# Side-chain changes in a minibinder against a NifU N-terminal domain

A binder at this site has to pair with scattered charges while covering the aromatic and aliphatic side chains between them, across both helices and loops. The target was the NIF system FeS cluster assembly NifU N-terminal domain-containing protein from Pseudomonadota.

Target sequence: MDIKQLYKKTILEHNRNPLNYGASDNYTHKAEGINAICGDQVFIYITIVNKVIMQMSFDGESCAISTASSSIMTQFLTGKTIKQAQSLFNDFCLMMDKNSNIDSVESLGEVNALAGVKNFPARIKSATLCWHTMNAALLGEKTATTE

Starting 65-residue binder: DEDDFDLSSPEGREAFVDYVEILKELKDSPFGGKRRQRELDEMVKHYKNYPDNKEFKEAVEKILR

Co-folded model of the target and the binder:
Amino acid sequence: MDIKQLYKKTILEHNRNPLNYGASDNYTHKAEGINAICGDQVFIYITIVNKVIMQMSFDGESCAISTASSSIMTQFLTGKTIKQAQSLFNDFCLMMDKNSNIDSVESLGEVNALAGVKNFPARIKSATLCWHTMNAALLGEKTATTE
Amino acid sequence: DEDDFDLSSPEGREAFVDYVEILKELKDSPFGGKRRQRELDEMVKHYKNYPDNKEFKEAVEKILR
């Protein structure tokens, strides 16, 4: 399956059945992300125990790419430590950099399915919004943007 | 402002068509289909303000049928 077919399949699957969708009643960290391009709003809820992400969920109104990225991210980062999640955030930003030729990073595993979003350059910020919001939550910040 | 896709370039038009196709697949979904329909309606508005490419117009209209 080529990179274009993979991201389209991934976007479709995660919009039809998003993982970890919904506000959490019992979170330790939360942030809101806003993407001015699409008018997207994403909330990321994180439950951290002993520096481990025990649960992560997302809520809000977002475009198809942002929704798929949020679904994948929340599933992928559950079970990781704070330090691991921050390192993976940096790896994801490297892969999604419009100036990079990097289409796969070993550490990103199934997240690499999103590499094809670079075929939609204006939507790269849609894919990264939830990751910036997750990082803001880990830092105790209330809001994030993709700028 | 609807500056998502650069419709003045072949690459931007191809990306636009691909995304419209994704939205059409999702608009009838039980989860979030109304949001995808709104997104599709916004894309159609953007497309209709750019009438100058026959092949592009035909590709979009084929998907929207």

Nothing was tested at the bench, and all structures and effects on binding were computed. Each mutant was made from, and compared with, the best design so far.

## E2P

Binder Glu2, in the N-terminal loop, had no stable contact with the target. The mutant was classed as affinity-neutral in the prediction and was not kept. Proline made no contact either. Elsewhere, binder Tyr19 lost target Ala64 and binder Arg38 lost target Glu61, while binder Asp4 gained target Ala122.

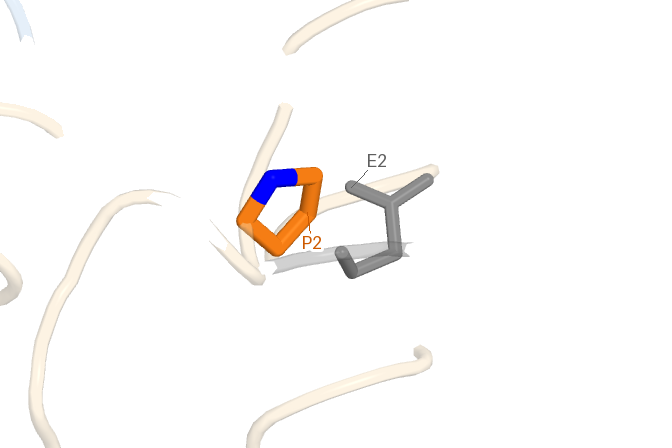
E2P with the old binder overlaid on the new pose and no target residue near enough to draw (in close-ups, old side chains are gray, new ones orange and target residues blue). Here and below, any dashes link polar atoms that lie close in one sampled model; the text counts only contacts that most of the models share.

## F5V

Binder Phe5, in the same loop, lay against target Phe120 and Arg123. The predicted binding outlook was neutral, and Phe5 stayed. Valine reached only Phe120, suggesting that a smaller hydrophobic group sufficed here.

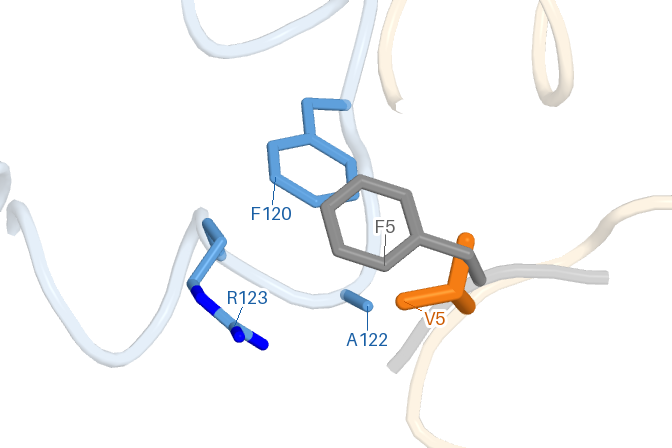
F5V with target Phe120, Ala122 and Arg123.

## E14R and E39A

Binder Glu14 (helix 1) formed a salt bridge with target Lys4. Binder Glu39 (helix 2) touched target Cys63, hydrogen-bonded to the Ala64 backbone and paired with Arg123. Together the changes greatly loosened the modelled grip and were discarded. Neither new residue held a contact, and binder Tyr19 lost target Ala64. Removing acids that faced positive charges probably hurt, although the two effects could not be separated.

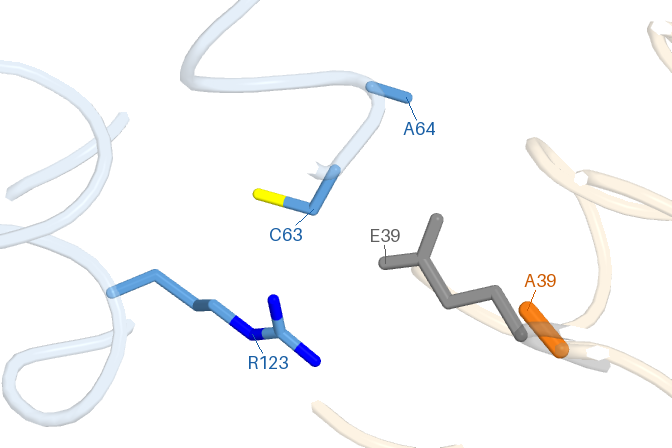
E39A with target Cys63, Ala64 and Arg123.

## I22M and F31I

Binder Ile22 (helix 1) rested on target Lys8, Ile11 and Phe120, and binder Phe31 (loop) on target Pro18 and Tyr21. The pair was predicted to be affinity-reducing and was dropped. Met22 kept Ile11 but traded the others for Leu12, while Ile31 retained both partners. Binder Asp18 also lost its bridge to target Lys8. Either replacement may have fitted its hydrophobic patch less closely.

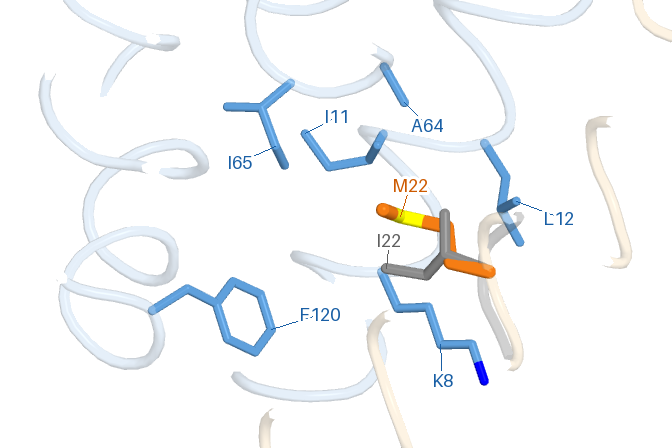
I22M with target Lys8, Ile11, Leu12, Ala64, Ile65 and Phe120.

## G12I

Binder Gly12, in helix 1, made no lasting target contact. The computed outlook for binding was positive, and this mutant became the best design so far. Isoleucine packed against target Pro121, while binder Ile22 gained target Tyr7 and binder Met43 gained target Phe120. The added nonpolar burial probably accounted for the gain, which came despite binder Tyr19 losing its hydrogen bond to target Ala64.

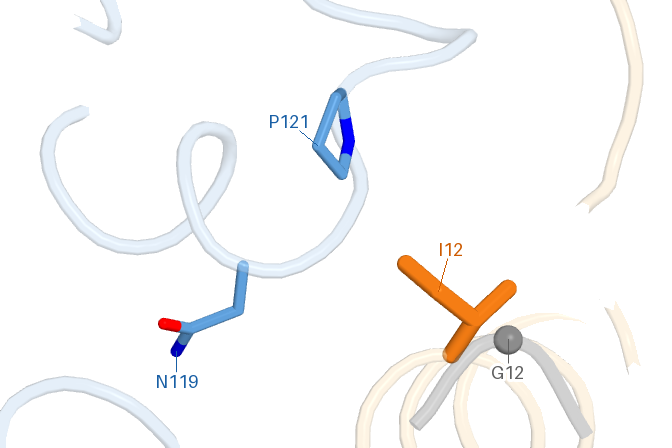
G12I with target Asn119 and Pro121.

## Y19F and R38Y

Binder Tyr19 (helix 1) contacted target Ala64, Ile65 and Phe120, and binder Arg38 (helix 2) paired with target Glu61. The changes loosened the predicted hold and were not retained. Phe19 exchanged Ala64 for target Arg123, and Tyr38 had no stable partner. The missing hydroxyl, the broken salt bridge or both could have been responsible.

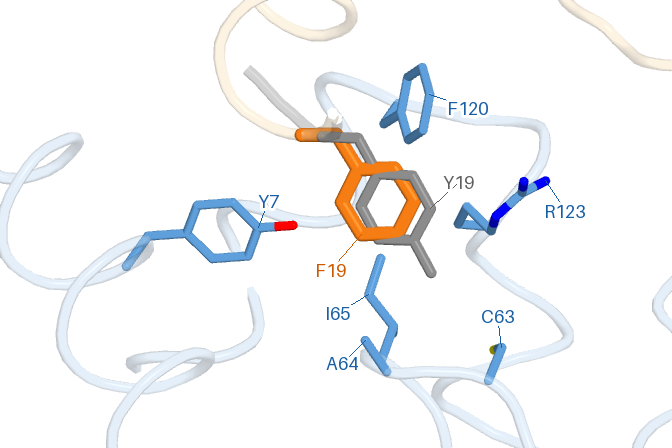
Y19F with target Tyr7, Cys63, Ala64, Ile65, Phe120 and Arg123.

## D18L and G33A

Binder Asp18 (helix 1) formed salt bridges with target Lys4 and Lys8, whereas binder Gly33 (helix 2) had no steady partner. Predicted to be affinity-enhancing, this mutant became the best design so far, with G12I retained. Leu18 packed against target Tyr7 and Lys8, and binder Glu25 moved its salt bridge from target Arg16 to Lys8. Leucine may have buried more surface while neighboring acids satisfied the lysines. Ala33 made no contact but may have steadied its helix, so neither change could be credited alone.

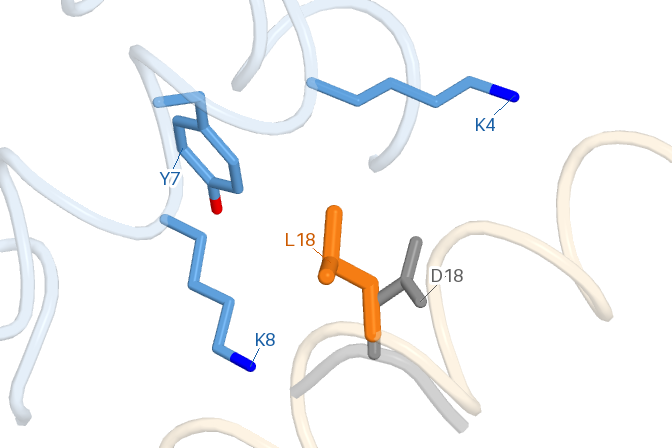
D18L with target Lys4, Tyr7 and Lys8.

## F5Y and R36N

Binder Phe5 now touched target Phe120, Ala122 and Arg123. Binder Arg36 (helix 2) hydrogen-bonded to target Asn15 and the Ser62 backbone and lay across Cys63 and Ala64. The modelled binding outlook was negative, and both changes were dropped. Tyr5 kept its packing and added a hydrogen bond to Arg123, but Asn36 only grazed Asn15 and Ala64. The shorter side chain at position 36 was the likelier cause, though it was not tested alone.

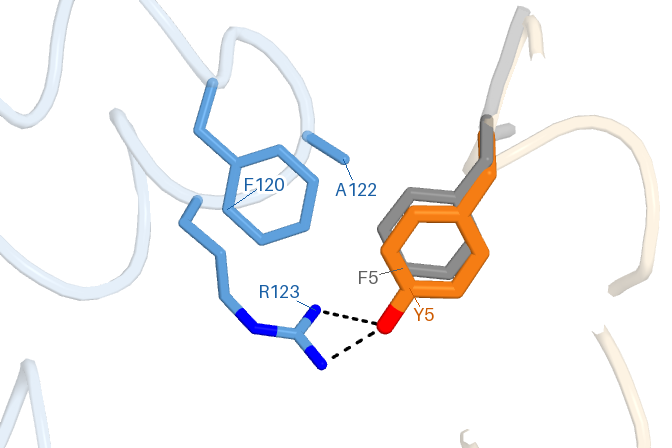
F5Y with target Phe120, Ala122 and Arg123.

## A15H

Binder Ala15, in helix 1, sat against target Asn119 and Phe120. Histidine weakened the computed grip and was not kept. It touched target Phe120 and Arg123, while binder Phe5 and Phe16 lost Phe120 and binder Ile12 lost target Pro121. The larger ring probably crowded this cluster.

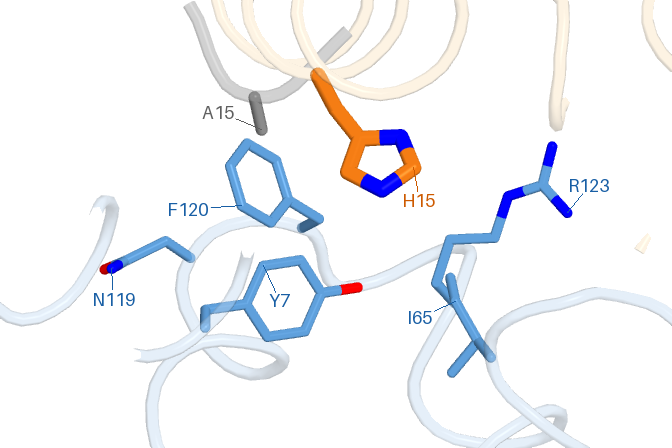
A15H with target Tyr7, Ile65, Asn119, Phe120 and Arg123.

## E2P on the updated binder

Binder Glu2 still lacked a stable target partner. The change was again predicted to be affinity-neutral and was left out. Proline also stayed clear of the target, consistent with a position outside the interface.

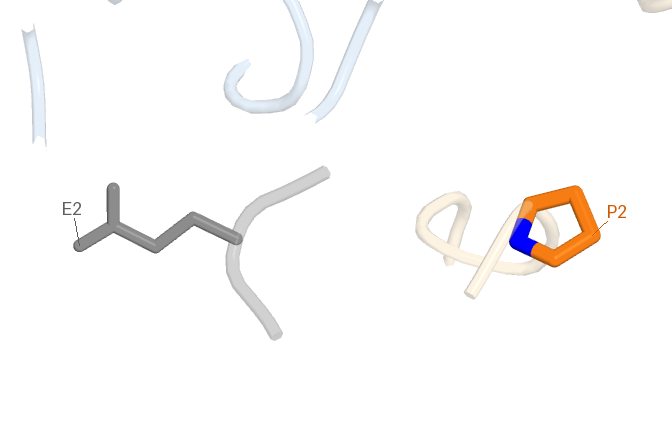
E2P with the old binder overlaid on the new pose and no target residue close enough to show.

## K34E

Binder Lys34, in helix 2, had no persistent target contact. The expected effect on binding was neutral, and lysine stayed. Glutamate found no partner either, which probably explained why reversing the charge mattered little.

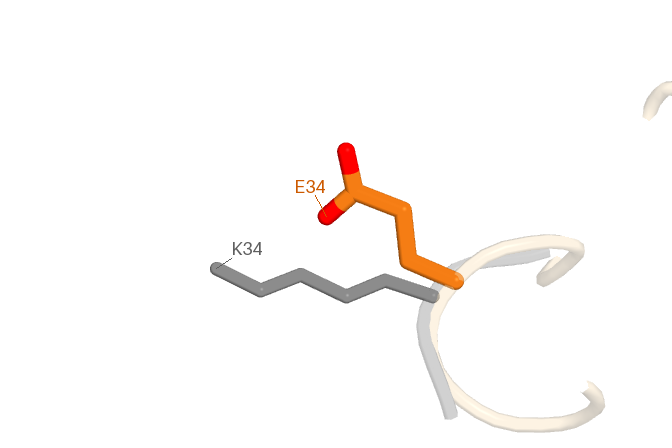
K34E, with no target residue within drawing range.

## D3Q and R35H

Binder Asp3 (N-terminal loop) only brushed target Ile37 and Ala122. Binder Arg35 (helix 2) hydrogen-bonded to the target backbone at Cys38 and Gly39, paired with Asp40 and lay along Glu61, Ser62 and Cys63. The changes slackened the predicted hold and were discarded. Gln3 packed against Ile37. His35 kept the packing but lost the backbone bonds and offered Asp40 only a hydrogen bond, while binder Arg36 lost its bonds to target Asn15 and Ser62. Histidine probably lacked the reach and charge for this network, although D3Q may have contributed.

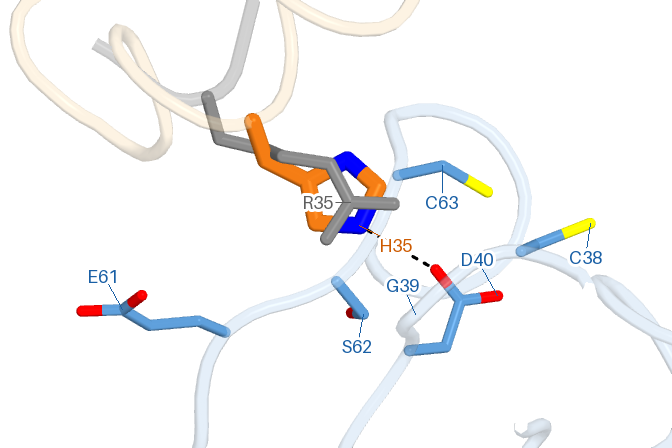
R35H with target Cys38, Gly39, Asp40, Glu61, Ser62 and Cys63.

## Y19V

Binder Tyr19 spanned target Ala64, Ile65 and Phe120. The mutant was predicted to be strongly affinity-reducing and was dropped. Valine reached only Phe120, which binder Phe16 no longer touched. The small side chain probably left a gap in the center of the interface.

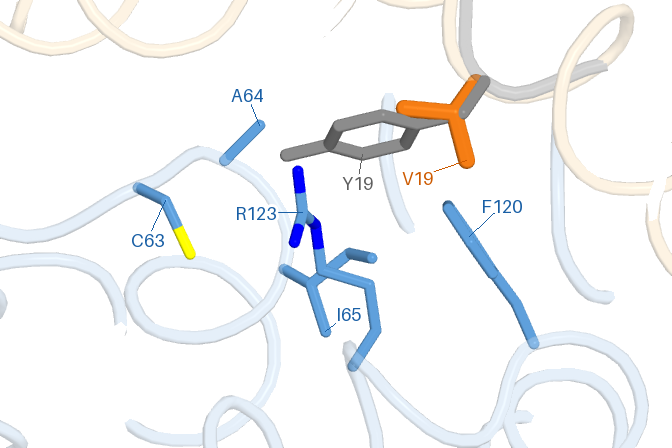
Y19V with target Cys63, Ala64, Ile65, Phe120 and Arg123.

## D3V and R36L

Binder Asp3 lay at the fringe, by target Ile37 and Ala122, while binder Arg36 engaged target Asn15, Ser62, Cys63 and Ala64. The predicted outlook was unfavorable, and neither change was kept. Val3 held no contact, Leu36 touched only Ala64, and binder Arg38 lost target Glu61. As with asparagine, losing the long hydrogen-bond donor at position 36 was the plausible cause, though again not an isolated one.

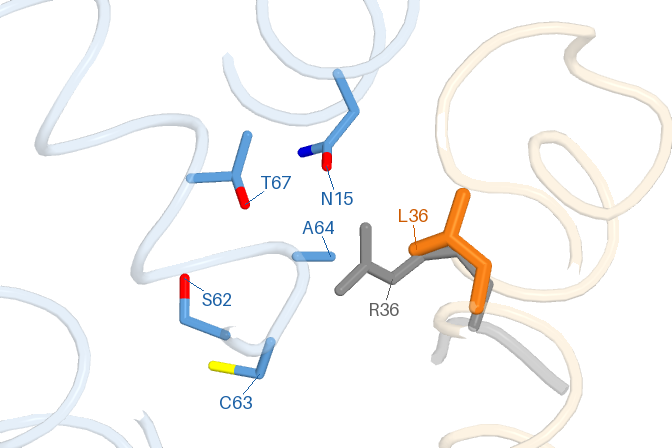
R36L with target Asn15, Ser62, Cys63, Ala64 and Thr67.

## M43Y and D52G

Binder Met43 (helix 2) rested on target Phe120, and binder Asp52 (loop) had no steady contact. The modelled grip stayed about as it was, and the changes were not adopted. Tyr43 hydrogen-bonded to target Arg123 instead, and Gly52 made no contact. Binder Glu14 and Leu18 replaced Phe5 and Phe16 against target Phe120, so gains and losses may have cancelled.

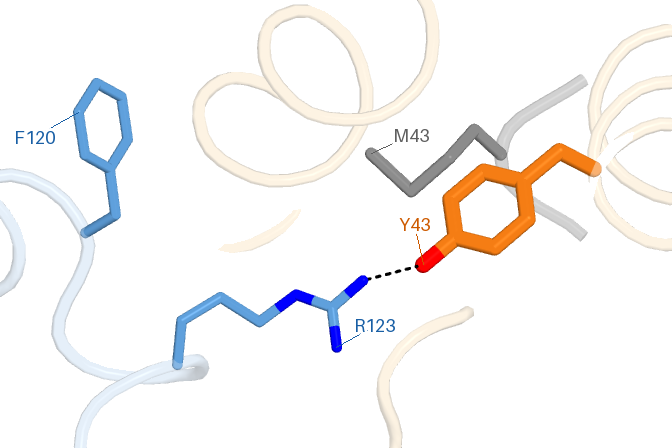
M43Y with target Phe120 and Arg123.

## F31M

Binder Phe31, in the loop between helices 1 and 2, covered target Pro18, Tyr21 and Thr67. The computed classification was affinity-reducing, and Phe31 stayed. Methionine touched the same residues, so the contacts did not readily explain the result. A flat, rigid ring may suit this patch better than a flexible chain.

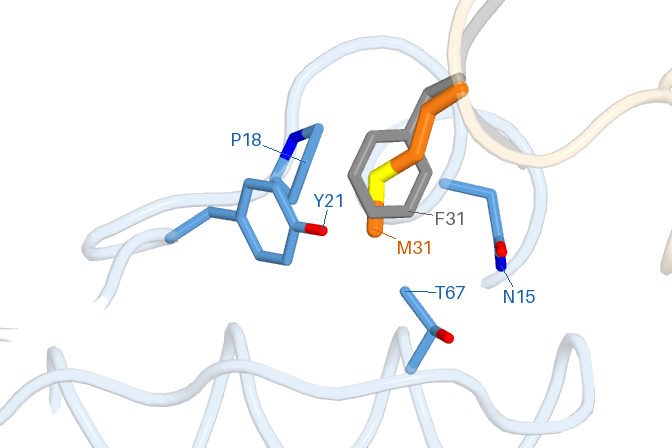
F31M with target Asn15, Pro18, Tyr21 and Thr67.

## What the predictions favor at this site

The best design overall carried G12I, D18L and G33A. It was predicted to bind far better than the starting binder, with a confidently modelled interface.

Final sequence: DEDDFDLSSPEIREAFVLYVEILKELKDSPFGAKRRQRELDEMVKHYKNYPDNKEFKEAVEKILR

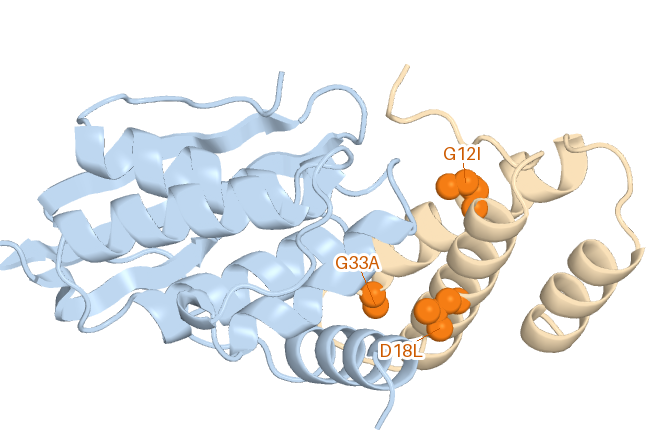
The final complex, with the target pale blue, the binder pale orange and side chains that differ from the start as orange spheres.

The predictions favored hydrophobic coverage along binder helix 1: a large aromatic at position 19 over target Ala64, Ile65 and Phe120, isoleucine at 12 against target Pro121, and a small residue at 15. Binder Phe31 suited target Pro18 and Tyr21. On the evidence of paired changes, so did binder Leu18 and Ile22 the surface around target Tyr7 and Lys8, with Ala33 in helix 2.

Paired changes also favored keeping binder Arg35, Arg36, Arg38 and Glu39 along the target's Asp40 and Glu61–Ala64 surface, and binder Glu14 opposite target Lys4. Binder positions 2 and 34 appeared tolerant. The models argued against shrinking binder Tyr19, crowding position 15, replacing the ring at 31, or trading the long charged side chains at the interface of helix 2 for shorter or uncharged ones.